# Tuning a nanobody against a Bacillus restriction endonuclease

The target is a restriction endonuclease from Bacillus, a DNA-cutting enzyme, and the sequence used here may be just one domain of it. The site is largely helical, with some adjoining loops. It spans two stretches of the target, roughly K17 to K34 and Q96 to G103, which mix polar and charged side chains with the hydrophobic L32, I101 and F102.

Target sequence: MEQKIICFSACSSEAYKNFQESVEQPVSVNQLGKNIKVAIQEVDSSLDSVSIWAMRYSPKNQKLWEKIDEGDIALFYGNRKFISYGKIIKTLMCEQTAKNIFGDTIYKLLIIMEKNKAVDQKRDKLWNTFKYSEIARIQGMMIPNIKVQNELLQLHNNNISSLLNDLLEIKDNVG

Starting nanobody: EVQLVESGGGLVQAGGSLRLSCVASGITISERGMAWYRQPPGNERDWVATILTTLTRYADSVKGRFTVSRDNAKNTLYLQMNSLEPEDTATYYCWDFTNDIWGQGTLVTVSS

Residues are numbered sequentially along each chain, not by an antibody scheme. Nothing here is measured: the structures are models, and every effect on binding is a computational judgment of the modelled interface. Each mutant is built on, and compared with, the best design so far, called the incumbent. Substitutions are always in the nanobody.

## 1. R57→K

R57→K, in CDR2, is predicted to be neutral. The arginine forms a salt bridge with target E21, hydrogen-bonds to target N18 and the I101 backbone, and rests against I101 and F102. Lysine keeps the salt bridge, the N18 bond and the I101 packing, which suggests that a long, positive side chain supplies most of what matters. The starting design remains the incumbent.

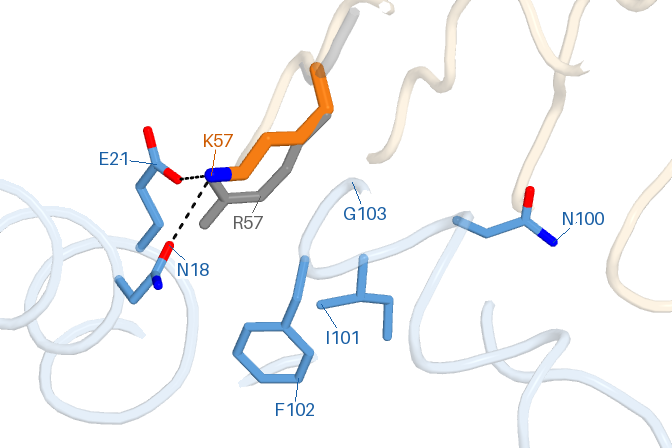
R57→K near target N18, E21, I101 and F102, with the old side chain in gray, the new one in orange and target residues in blue. Only one of the repeated predictions is pictured each time, with dashes for its possible hydrogen bonds; some don't hold up in repeat predictions, and the text doesn't count them.

## 2. G33→K

G33→K, in CDR1, is predicted to be severely deleterious. The glycine only grazes target N30 and Q31, and with lysine the nanobody has no reliable modelled placement. A residue with little contact can still matter, perhaps because there is no room for a side chain.

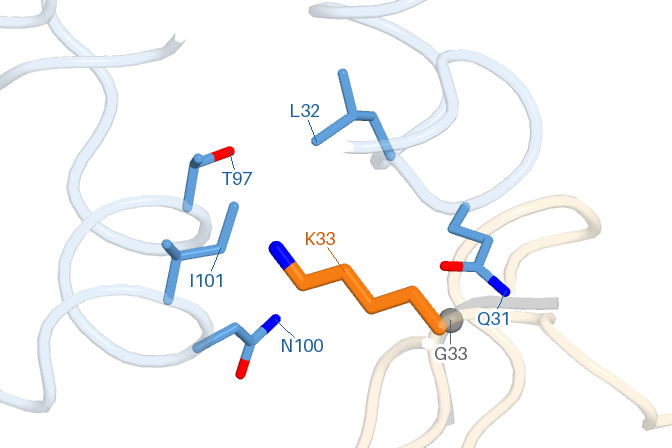
G33→K laid onto the incumbent's pose, near target Q31, L32, N100 and I101.

## 3. A35→Y

With A35→Y, at the end of CDR1, the mutant underperforms badly in silico. Alanine makes only light contact with target N100, and the tyrosine version cannot be positioned with confidence. The ring probably crowds N100 or the nanobody residues around it.

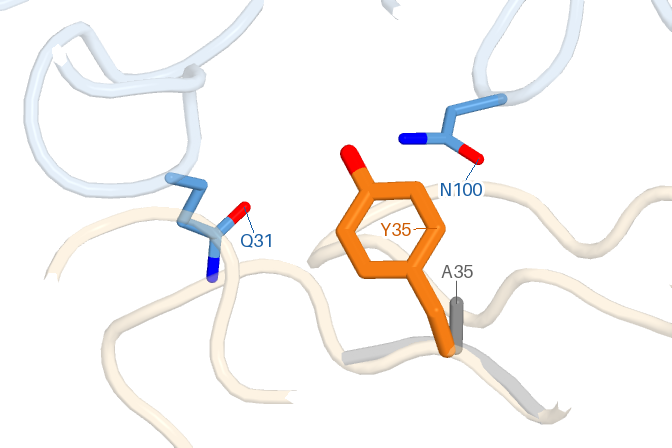
A35→Y laid onto the incumbent's pose, beside target Q31 and N100.

## 4. R32→H and T53→Q

Together, R32→H in CDR1 and T53→Q in CDR2 are predicted to be harmless. Histidine skims target N30 and Q31 just as arginine does. Glutamine keeps the hydrogen bond from the nanobody backbone to target Q31 but loses the threonine's side-chain bond. That bond may be dispensable, although the two substitutions could offset each other. Neither is kept.

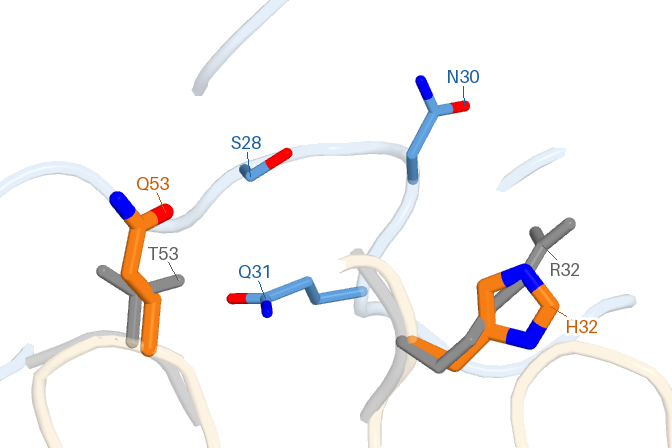
T53→Q and R32→H near target S28, N30 and Q31.

## 5. G33→Y

G33→Y is predicted to impair binding sharply. The glycine's light touch on target N30 and Q31 gives way to a complex with no dependable pose. Since lysine and tyrosine differ in chemistry yet fare alike, size is the likely problem.

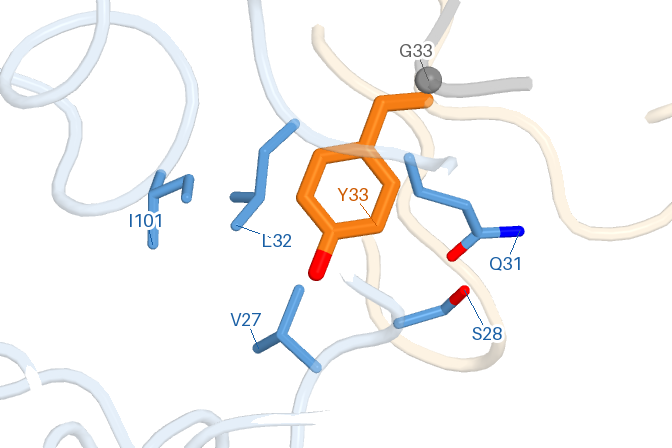
G33→Y laid onto the incumbent's pose, among target V27, Q31, L32 and I101.

## 6. T53→K and F97→K

The pairing of T53→K with F97→K, in CDR3, is predicted to be very harmful. In the incumbent, T53 hydrogen-bonds to target Q31 and F97 lies against target L32 and N100, whereas the mutant finds no convincing placement. Putting a charge against leucine is a plausible cost, but neither lysine is tested alone.

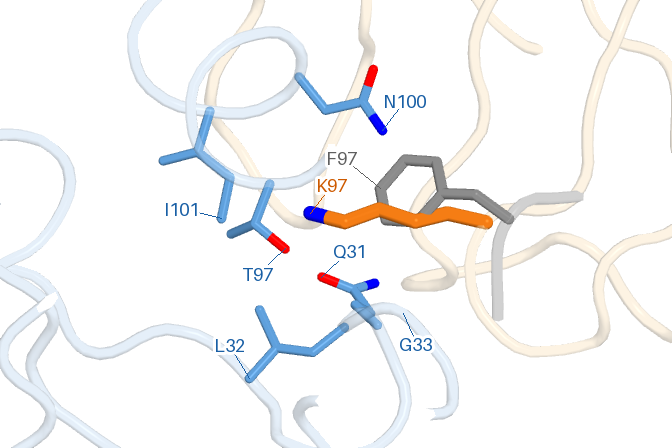
F97→K laid onto the incumbent's pose, near target L32, T97, N100 and I101.

## 7. S30→F

S30→F, in CDR1, leaves predicted binding about the same. Both residues hydrogen-bond to target Q31 through their backbone, an interaction that needs no particular side chain. The ring finds no partner, and serine stays.

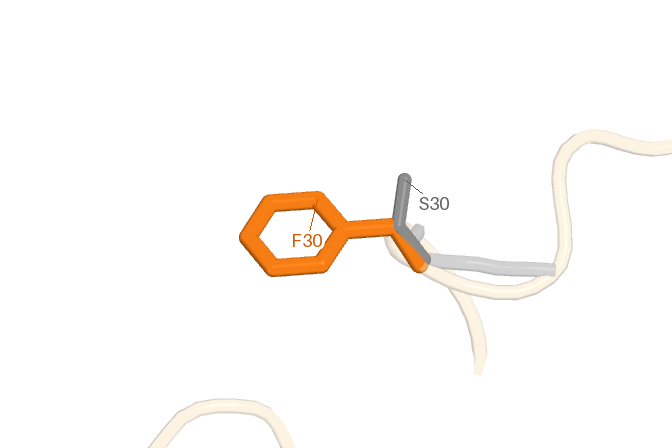
S30→F, with no target residue close enough to be drawn.

## 8. S30→H and T98→L

Combining S30→H with T98→L, in CDR3, is predicted to be strongly deleterious. The incumbent's S30 bonds to target Q31, and its T98 to the backbone of target N30 and L32. The mutant's pose is too uncertain to assign contacts. Because position 30 tolerates phenylalanine, suspicion falls on leucine, which lacks threonine's hydroxyl, though this pair cannot prove it.

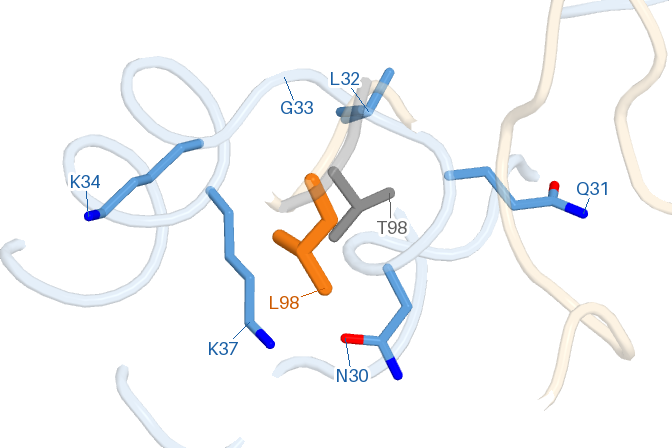
T98→L near target N30, Q31, L32 and K37.

## 9. R32→T

R32→T is predicted to be beneficial. Both residues merely brush target N30 and Q31, so the contacts do not explain the gain. A shorter, uncharged side chain may simply suit the loop better. This mutant becomes the incumbent.

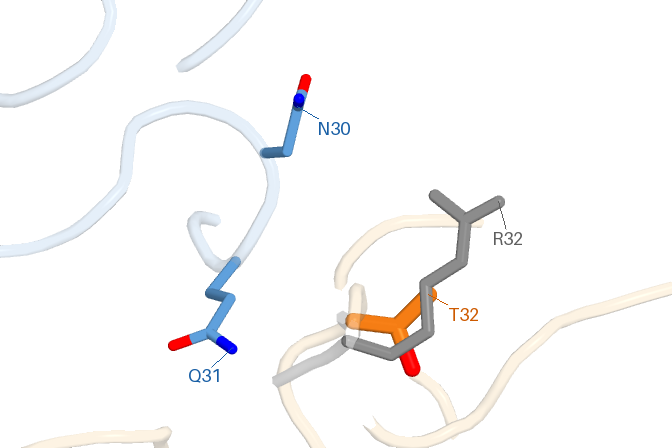
R32→T beside target N30 and Q31.

## 10. L52→N

For L52→N, in CDR2, the prediction is a steep loss of binding. Leucine sits against target Q31, while the asparagine mutant has no trustworthy pose. Although glutamine is polar at its tip, its stem offers a nonpolar surface, and leucine may cover it or support CDR2 in a way that asparagine cannot.

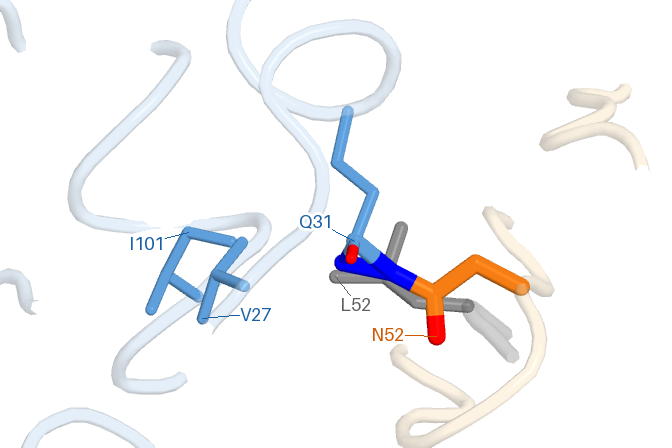
L52→N near target V27, Q31 and I101.

## 11. T50→D

T50→D, also in CDR2, is predicted to be highly harmful. Threonine nestles against target N100 and hydrogen-bonds to its backbone. With aspartate, no well-defined complex emerges. A likely reason is that a carboxylate cannot donate a hydrogen bond to a backbone carbonyl and is costly to bury.

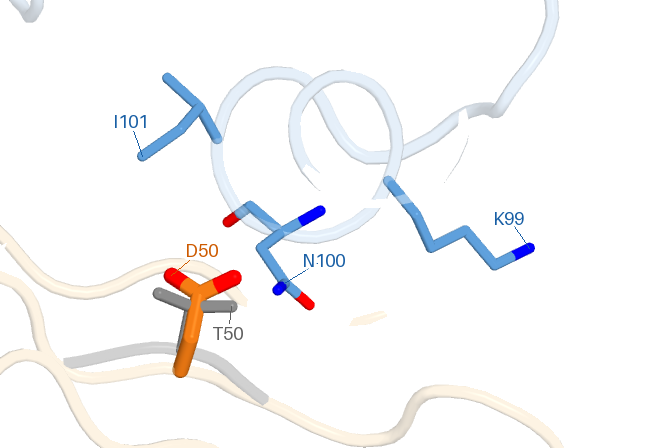
T50→D laid onto the incumbent's pose, beside target K99, N100 and I101.

## 12. T32→S and L55→F

The mutant carrying T32→S and L55→F, in CDR2, outperforms the incumbent in silico. Where threonine had only glancing contact, S32 makes a backbone hydrogen bond to target Q31. F55 keeps the leucine's packing on target E21 and extends to I101, a suitably hydrophobic partner for a ring. Elsewhere, nanobody R57 stops packing on I101, and framework D46 gains a salt bridge with target K99. The credit cannot be divided, and both substitutions enter the new incumbent.

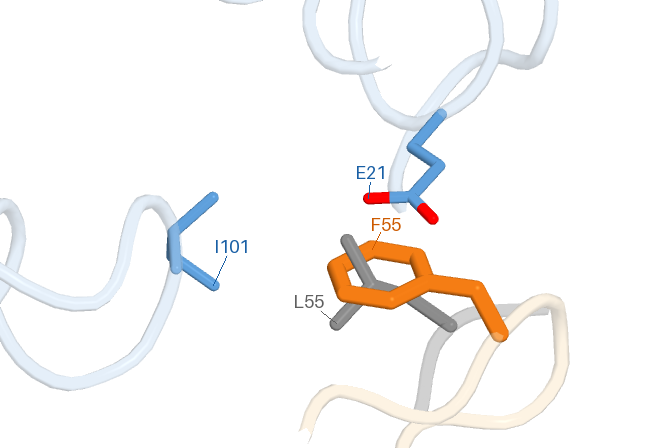
L55→F beside target E21 and I101.

## 13. R57→Y

R57→Y is predicted to impair binding substantially. Tyrosine bonds to the backbone of target E21 and leans on I101, but it gives up the E21 salt bridge, the bonds to N18 and the I101 backbone, and the F102 packing. Nanobody T98 also loses its bond to the target L32 backbone. Removing a positive charge from near target K17 does not compensate. Given that lysine is tolerated, the E21 and N18 interactions look like the important losses.

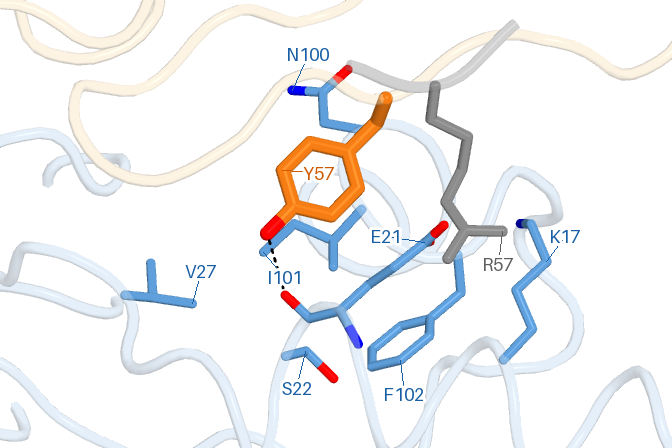
R57→Y among target K17, E21, I101 and F102.

## 14. F97→W

F97→W is predicted to improve binding greatly. Phenylalanine touches target L32 and N100, and tryptophan keeps these while reaching target G33, T97 and I101. The larger ring seems to fill the space between the two stretches of the site more completely. Nearby, nanobody G33 gains a backbone-to-backbone hydrogen bond with target Q31, and nanobody T98 settles against Q31 while losing its bond to the L32 backbone. This mutant takes over as the incumbent.

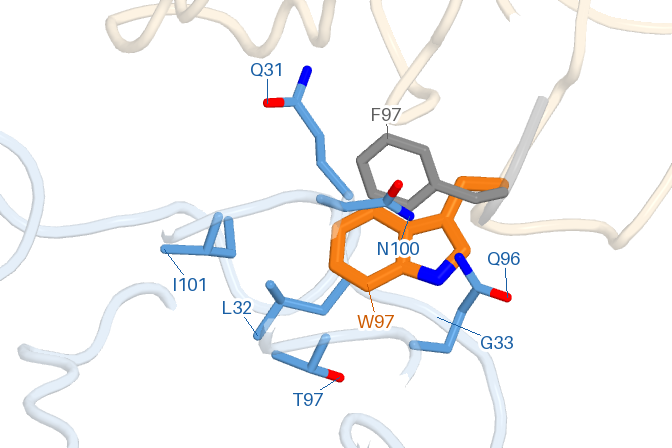
F97→W among target L32, G33, T97, N100 and I101.

## 15. F55→M

F55→M is predicted to be neutral. Methionine stays against target I101 but loses the contact with E21, and nanobody L52 no longer packs on target Q31. Hydrophobic contact with I101 appears sufficient here, with or without a ring. The lost L52 contact costs little, so that leucine may matter for more than touching Q31. The incumbent keeps F55.

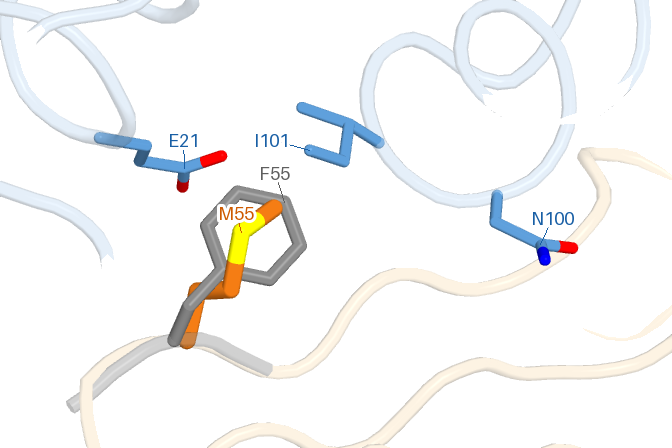
F55→M near target E21, N100 and I101.

## 16. T54→W and T98→I

With T54→W in CDR2 and T98→I, the mutant underperforms by a wide margin in silico. Tryptophan rests on target Q25 as threonine does, adding no new partner. Isoleucine loses the threonine's packing on target Q31 and its hydrogen bond to that residue's backbone, touching target N30 and K37 instead. The salt bridge from nanobody D46 to target K99 also disappears. Both mutants lacking the hydroxyl at 98 fare badly, which points to that group, but each carries a second substitution.

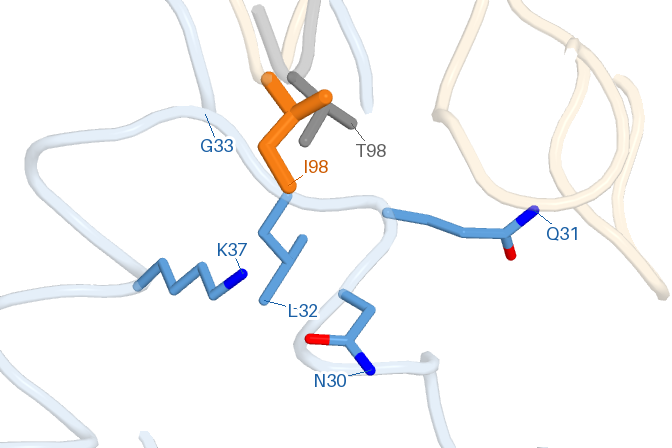
T98→I near target N30, Q31, L32 and K37.

## What this target wants from a binder

The best design is mutant 14, which carries R32→S, L55→F and F97→W. It far outperforms the starting nanobody in silico, and its interface is modelled with confidence.

Final nanobody: EVQLVESGGGLVQAGGSLRLSCVASGITISESGMAWYRQPPGNERDWVATILTTFTRYADSVKGRFTVSRDNAKNTLYLQMNSLEPEDTATYYCWDWTNDIWGQGTLVTVSS

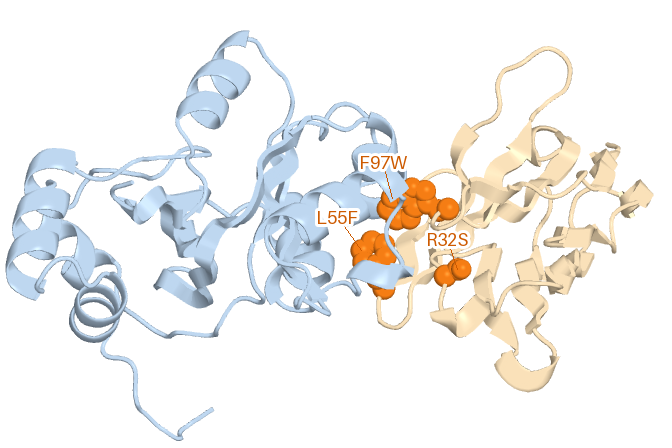
The final complex, with the target in pale blue, the nanobody in pale orange and the side chains that differ from the start as orange spheres.

The predictions favor a binder that surrounds target Q31 with hydrogen bonds and packs closely on L32, N100 and I101. In the nanobody, that means a large aromatic at 97, where tryptophan gives the biggest single gain, and a long, positive side chain at 57 facing target E21 and N18. They favor hydrophobic residues at 52 and 55, threonine at 50 and probably at 98 to bond with the target backbone, and a short polar residue at 32. Framework Y37, D46 and W47, along with CDR3 W95, contact the target's Q96 to G103 stretch but are untested. Position 30, and perhaps 53, is more forgiving, likely because its backbone does the bonding.

The predictions disfavor bulk at nanobody G33 and A35, aspartate at 50, asparagine at 52 and tyrosine at 57. On the weaker evidence of paired substitutions, they also argue against lysine at 97 and a purely hydrophobic side chain at 98.